The binder covered a β-sheet face of the CS domain of Schizosaccharomyces pombe protein wos2, a surface of exposed aromatic and aliphatic side chains with charged residues around its rim. The binder was a nanobody, and both chains are numbered sequentially here, without an antibody numbering scheme. All structures and binding effects were predicted, and none was measured.

Target sequence: TQIPEVLWAQRSNKDDAEKNVIYLTVLIPDAVDPKINLTPEKLVIDSKSGANAHYAVQIDFFKDIDVEKSKYSVTGRYIFFVLYKKELQEEFWPRLT

Starting nanobody: QVQLVESGGGLVQAGGSLRLSCAASGFISDDYYMGWYRQAPGKQRELVAAIDSDGYTGYADFVKGRFTISRGNAKNTVYLQMNSLSVEDTAVYYCATWDIDEEYFMEKQYWGQGTQVTVSS

Predicted complex (target, then binder):
């Protein structure tokens, strides 16, 4: 089992909820039927990849995520998440976890 | 389509300073994010600092006031002023921008080729 690379970007804005967001990329190429469990506190992914590779990762978030607004897409190159921060704030998160 | 070019890396003594530049060409959305990331040997890329089109900035915990991200006169240039450098800051530094299309739920990341920063003790 391999740990995938995780890349992220963010926006924060005290007045615009759509700009309180984490853009998260989990590099699992050719994911097949990935098991994804998202809660406000964490993201857990377990997935097979293409041939015989297997990836798993757990990300414990710095602050809570609004699961109901959040969404993801599985592409051929990675799994891409748009994770909305539960609380509006001006300050960027200093770390993902 | 965006192209990013980093410059300003090099060899510096511990306690010294470097200023990195990132020049972007091509179309950049009015609603942008630009970030500096770094990758040390054997490690994953990690966020160092970011700035968005609204002028908000953010820094990783390990920066602790030593680095400052800023924009140039044109929105196509972003700088990272790095002061009080230590050996732990040795890495390849990349600038990146993410182009998000929420209507079609599509994402594109653009990364520069990186610039090496080496801090000697």
């Amino acid at each position: 089992t391999q740990i995938p690379e995780v890349l992220w970007a963010q926006r924060s804005n005290k007045d615009d909820a759509e700009k309180n967001v984490i853009y998260l990329t989990v590099l699992i190429p050719d994911a097949v039927d990935p098991k994804i469990n998202l809660t406000p506190e964490k993201l857990v992914i377990d997935s097979k990849s293409g041939a015989n590779a297997h990836y798993a990762v757990q990300i414990d978030f710095f602050k809570d995520i609004d699961v109901e607004k959040s969404k993801y897409s599985v592409t051929g190159r990675y799994i891409f998440f748009v994770l909305y921060k539960k609380e509006l704030q001006e300050e960027f998160w200093p770390r993902l976890t | 389509q965006v192209q990013l070019v980093e410059s300003g890396g090099g060899l510096v003594q511990a306690g010294g300073s470097l200023r990195l530049s990132c020049a972007a060409s091509g179309f950049i959305s009015d609603d942008y994010y630009m970030g500096w990331y770094r990758q040390a040997p054997g490690k994953q890329r990690e966020l160092v600092a970011a700035i968005d089109s609204d002028g908000y900035t953010g820094y990783a915990d390990f920066v602790k006031g030593r680095f400052t991200i800023s924009r140039g006169n044109a929105k196509n240039t972003v700088y990272l002023q790095m002061n009080s450098l230590s050996v732990e800051d040795t890495a390849v530094y990349y600038c990146a921008t993410w182009d998000i299309d929420e209507e079609y739920f599509m994402e594109k990341q653009y990364w520069g080729q990186g610039t090496q920063v080496t801090v000697s003790s």

In the starting model, the nanobody's CDR3 lay across target L7, W8, A9, Y23 and F80. Aspartates in CDR1 and CDR2 paired with target R11 and K19, while the framework met the target's N-terminal segment and its P94 and R95. Each new design was made from the best design so far and compared with it.

The first substitution, Y32N, replaced a CDR1 tyrosine that only grazed target R11. Predicted binding was far weaker, and the complex could not be modelled with confidence. So slight a contact does not explain the loss; the ring may have supported the nanobody's own loop.

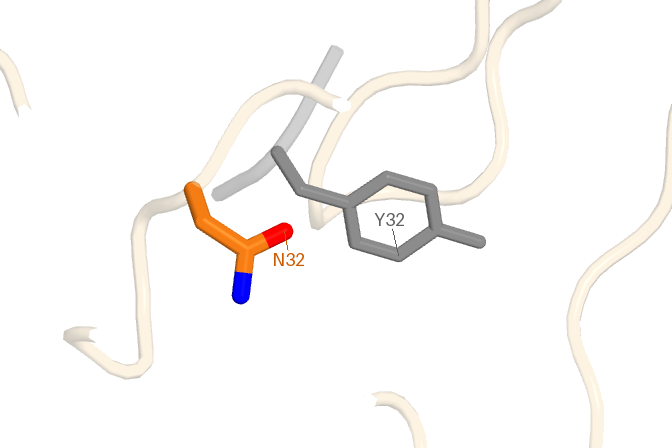
Y32N is shown with the old side chain gray and the new one orange; target residues, blue in other close-ups, are too distant to be drawn. Throughout, dashed lines are the polar contacts of just the one model drawn; a bond that most other predictions lack is treated as absent in the text.

Q109Y changed a CDR3 glutamine that hydrogen-bonded to target T25. This design ranked far worse. No reliable binding pose emerged, perhaps because a rigid ring fitted poorly where a slender polar side chain had been.

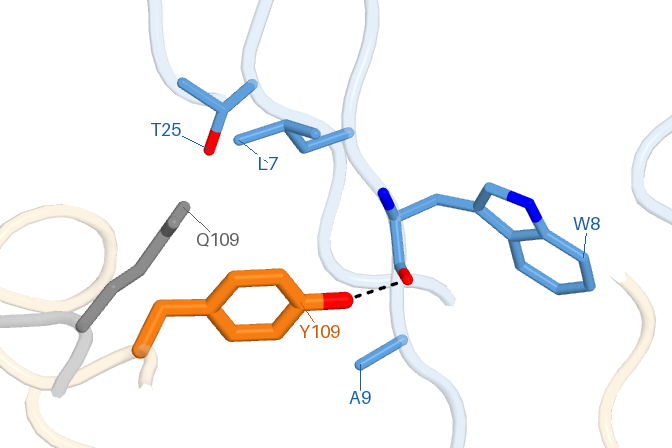
Q109Y is shown with target L7, W8, A9 and T25.

Y33V shortened a CDR1 residue that rested against target A9 and Q10. Predicted affinity was higher, making this the best design so far. The valine touched target A9 and R11, and binder S53 gained a hydrogen bond to R11, although binder D31 lost its salt bridge to target K19. A smaller side chain may have let the surrounding loops settle around the arginine.

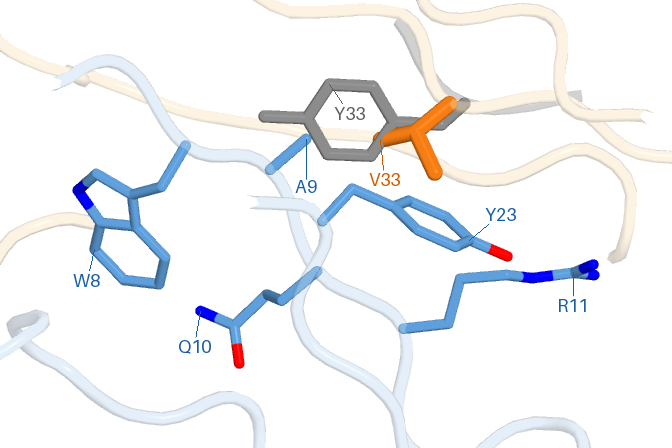
Y33V is shown with target W8, A9, Q10, R11 and Y23.

With Y33V carried forward, F105P replaced a CDR3 phenylalanine lying on target K71, Y72, S73, F80 and V82. The design was expected to be a much weaker binder. Proline merely brushed target K71, and binder D52 and S53 lost their bonds to target R11. Proline probably left the patch uncovered and may also have distorted the loop.

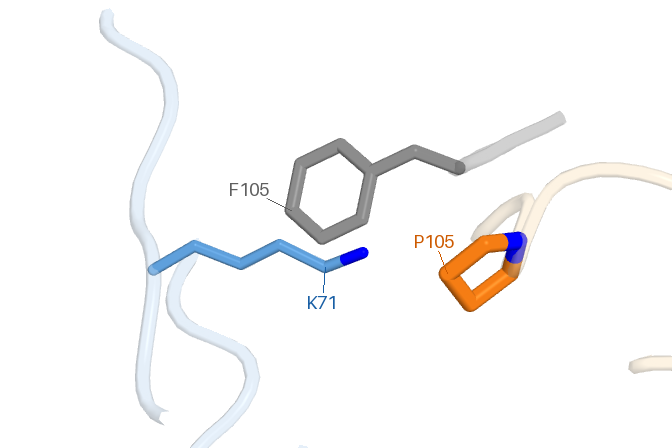
F105P is shown near target K71, with the old binder laid onto the new pose.

W98A exchanged a CDR3 tryptophan that spanned target L7, W8, A9, Y23 and F80. It was predicted to impair binding severely. The nanobody could no longer be placed with confidence, suggesting that the broad indole ring was a central anchor.

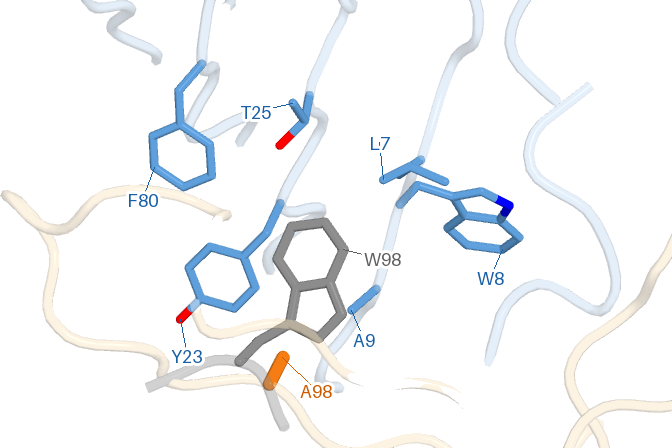
W98A is shown with target L7, W8, A9, Y23, T25 and F80.

I100V+E107S altered two CDR3 residues: the isoleucine touched target Y23 and F80, while the glutamate lay against Y78 and F80 and hydrogen-bonded to Y78. Predicted affinity was much lower. Valine kept the same partners, and serine touched target F80 and bonded to Y78 through its backbone. The shorter side chains may have covered these rings less well, but their effects could not be separated.

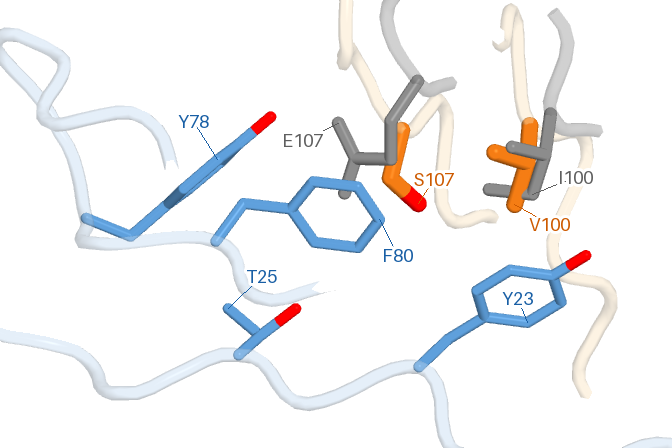
I100V+E107S is shown with target Y23, T25, Y78 and F80.

V33D+E107L replaced the valine beside target A9 and R11 and the glutamate on target Y78 and F80. The pair ranked far worse. The nanobody shifted, with the aspartate forming a salt bridge to target R11 and the leucine moving onto L7, W8 and A9. Binder Y37 and Q44 lost hydrogen bonds to the target backbone, so the new contacts apparently came at the expense of the original fit.

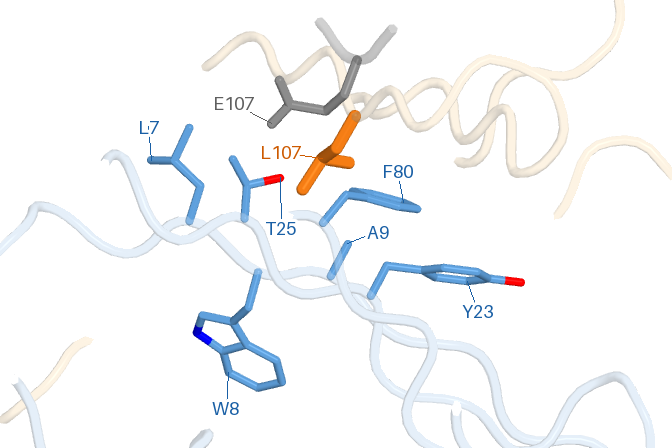
E107L is shown with target L7, W8, A9, Y23, T25 and F80, with the old binder laid onto the new pose.

F105I changed the phenylalanine covering target K71, Y72, S73, F80 and V82. Predicted binding was slightly stronger, and the substitution joined Y33V in the best design so far. Isoleucine kept those partners except V82, and its backbone hydrogen-bonded to target S73, while the backbone of binder E102 bonded to target K71. A compact hydrophobic side chain may have let the loop approach this strand more closely.

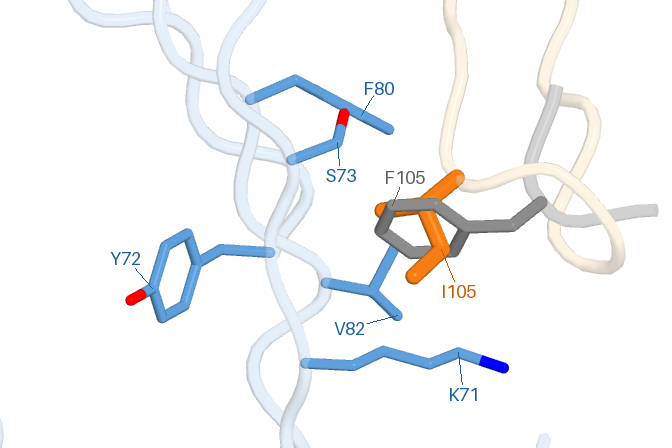
F105I is shown with target K71, Y72, S73, F80 and V82.

M106Y+E107L replaced a CDR3 methionine that scarcely reached target F80, along with the glutamate, which now hydrogen-bonded to target T25 while lying on Y78 and F80. Predicted affinity was far lower, and the model gave no dependable pose. Both designs containing E107L had fared badly, which cast suspicion on the leucine without isolating it.

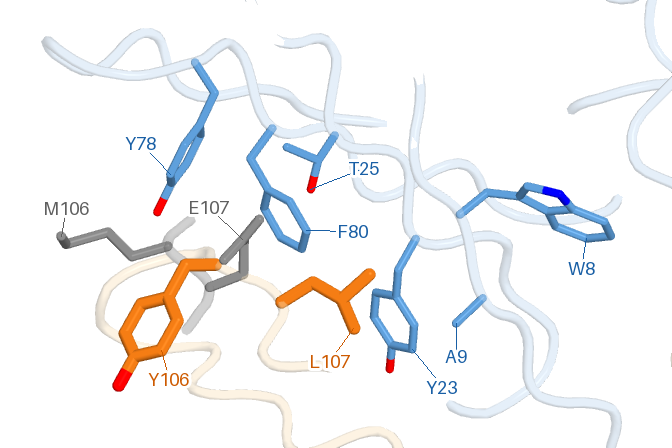
M106Y+E107L is shown with target W8, A9, Y23, T25, Y78 and F80.

G58M added a side chain to a CDR2 glycine in marginal contact with target F92. The design ranked far worse. Methionine did pack against F92, but binder A50 lost its contact with that ring, and binder Q44 lost a hydrogen bond to target V6. The extra bulk may have pushed other contacts out of place.

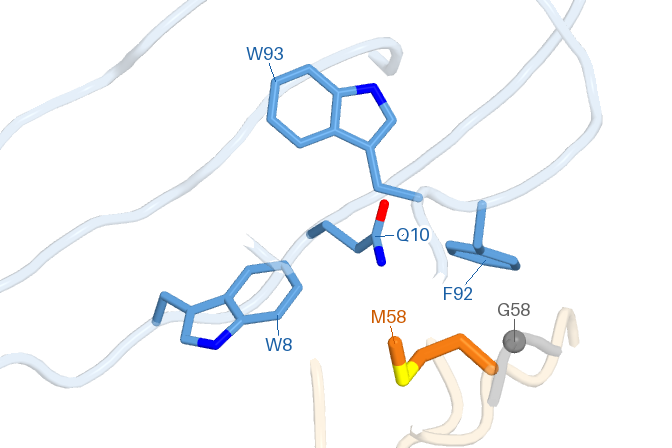
G58M is shown with target W8, Q10, F92 and W93.

Y56F removed the hydroxyl from a CDR2 tyrosine resting on target E90 and F92. Predicted binding was essentially unchanged, and the substitution was not kept. Phenylalanine touched target N13 and F92, so the hydroxyl seemed to contribute little.

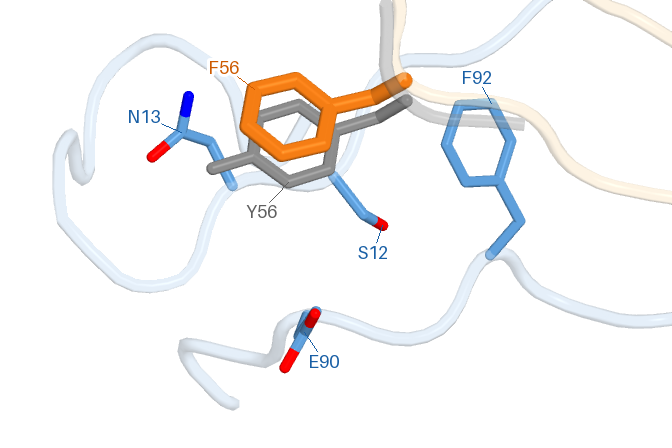
Y56F is shown with target S12, N13, E90 and F92.

W98L put leucine in place of the tryptophan, which now contacted target L7, W8, A9, Y23 and T25. This was expected to be a far weaker binder. Leucine reached only Y23, suggesting that hydrophobicity without the ring's breadth was insufficient.

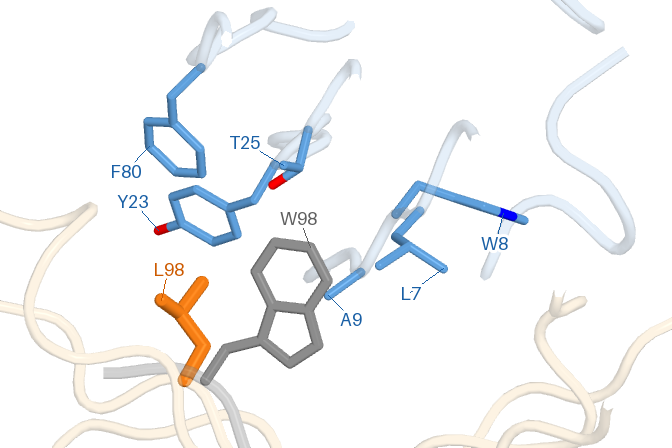
W98L is shown with target L7, W8, A9, Y23, T25 and F80.

D54E lengthened a CDR2 aspartate that formed salt bridges with target R11 and K19. Predicted affinity was lower. Glutamate kept only the bridge to K19, and binder D52 also lost its hold on target R11. Since the charge was unchanged, this cluster probably depended on the exact position of the carboxylate.

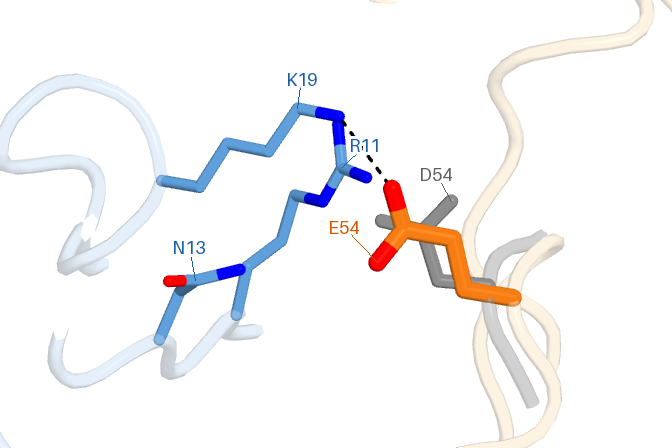
D54E is shown with target R11, N13 and K19.

I105A trimmed the isoleucine that sat on target K71, Y72, S73 and F80. Modelled binding was much weaker, and the pose became uncertain. Together with the proline result, this suggested that the patch needed a substantial hydrophobic side chain.

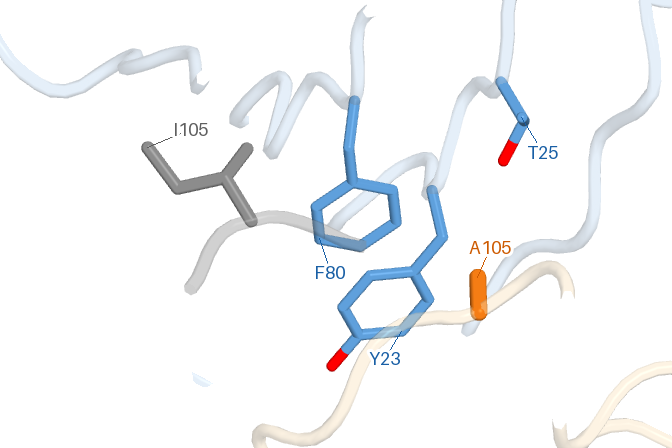
I105A is shown with target Y23, T25 and F80, with the old binder laid onto the new pose.

W98V placed a small branched residue where tryptophan met target L7, W8, A9, Y23 and T25. It ranked far worse. Like leucine, valine touched only Y23, and binder Q44 lost its contacts with the target's N-terminal segment. The aliphatic replacements all seemed too small to bridge the strands.

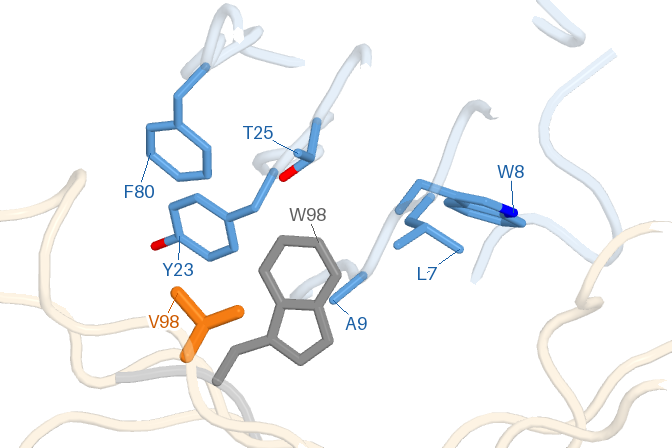
W98V is shown with target L7, W8, A9, Y23, T25 and F80.

I100M swapped the isoleucine against target Y23 and F80 for a longer, unbranched residue. The substitution was predicted to impair binding greatly. Methionine touched the same rings, but binder Q44 lost contact with target P4, E5 and V6. The local contacts do not explain the result, though isoleucine's shape may have helped seat the nanobody.

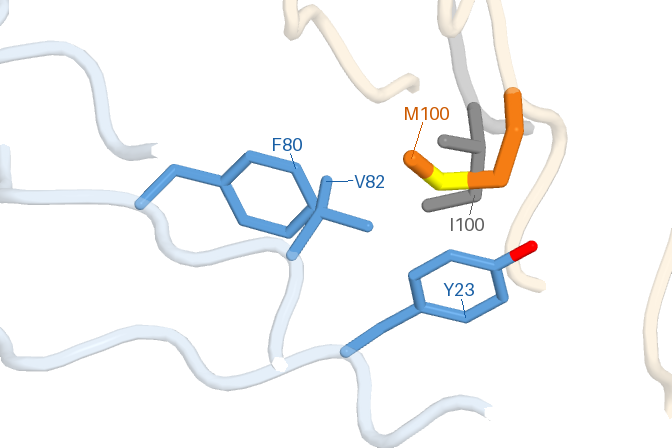
I100M is shown with target Y23, F80 and V82.

Q109W replaced the glutamine bonded to target T25. Predicted affinity was much lower. Tryptophan kept a hydrogen bond to T25 and added contacts with target L7 and W8, yet binder R45 lost its contact with L7 and binder Q44 lost hydrogen bonds to the target backbone. As with tyrosine, a large ring here probably crowded the interface.

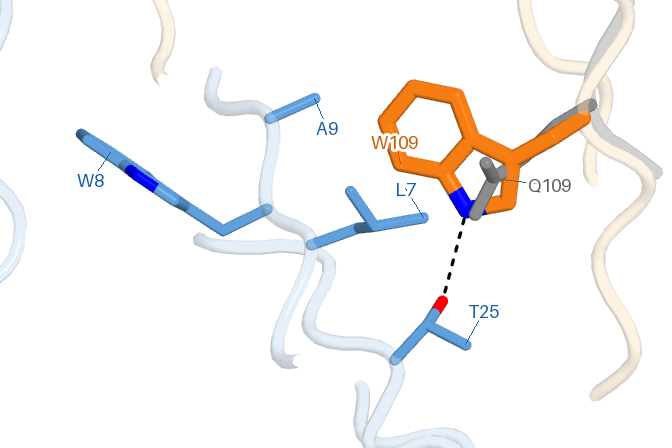
Q109W is shown with target L7, W8, A9 and T25.

Y56G+M106H removed the tyrosine ring lying on target E90 and F92 and changed the methionine at the edge of target F80. The design ranked slightly better and became the best design so far. Glycine only skimmed F92, and histidine had little contact with F80. These contacts do not explain the gain, and neither substitution could be credited alone.

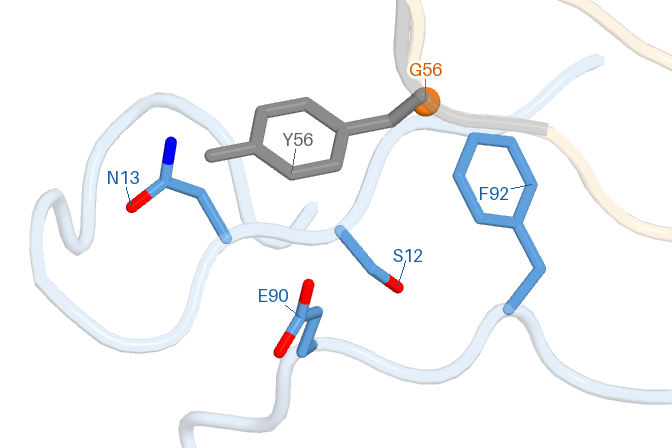
Y56G is shown with target S12, N13, E90 and F92.

The best design overall carried Y33V+Y56G+F105I+M106H. Its interface was modelled with confidence, and its predicted binding was far stronger than that of the starting nanobody.

Final nanobody: QVQLVESGGGLVQAGGSLRLSCAASGFISDDYVMGWYRQAPGKQRELVAAIDSDGGTGYADFVKGRFTISRGNAKNTVYLQMNSLSVEDTAVYYCATWDIDEEYIHEKQYWGQGTQVTVSS

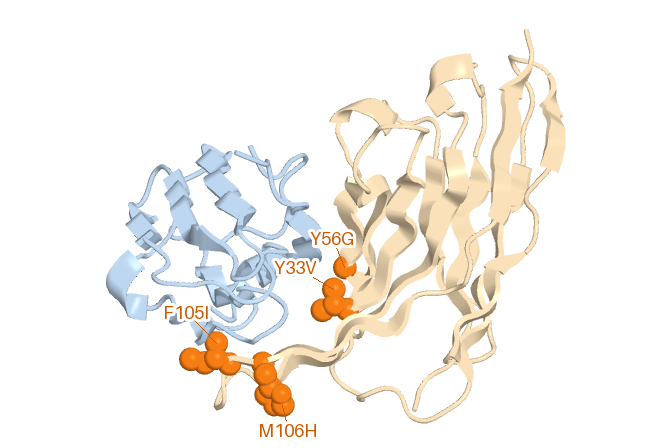
The final complex is shown with the target pale blue, the binder pale orange and the side chains that differ from the start as orange spheres.

Against this target, the predictions favored a closely fitted hydrophobic CDR3: tryptophan at binder position 98 across target L7, W8, A9 and Y23, isoleucine at 100 on target Y23 and F80, and a sizeable hydrophobic residue at 105, with isoleucine slightly ahead of phenylalanine. Beside target R11 and K19, they favored valine at binder position 33 and aspartate at 54, alongside binder D31 and D52. The best design also kept binder Y32, the polar E107 and Q109 next to target T25, and the framework hydrogen bonds to the target backbone. Binder positions 56 and 106 tolerated some change.

The predictions argued against shrinking binder residue 98, putting alanine or proline at 105, and adding bulk at 58 or 109, even where that bulk made new contacts. Seemingly conservative substitutions such as D54E and I100M were also disfavored, suggesting that side-chain shape and reach mattered on this surface as well as charge and hydrophobicity.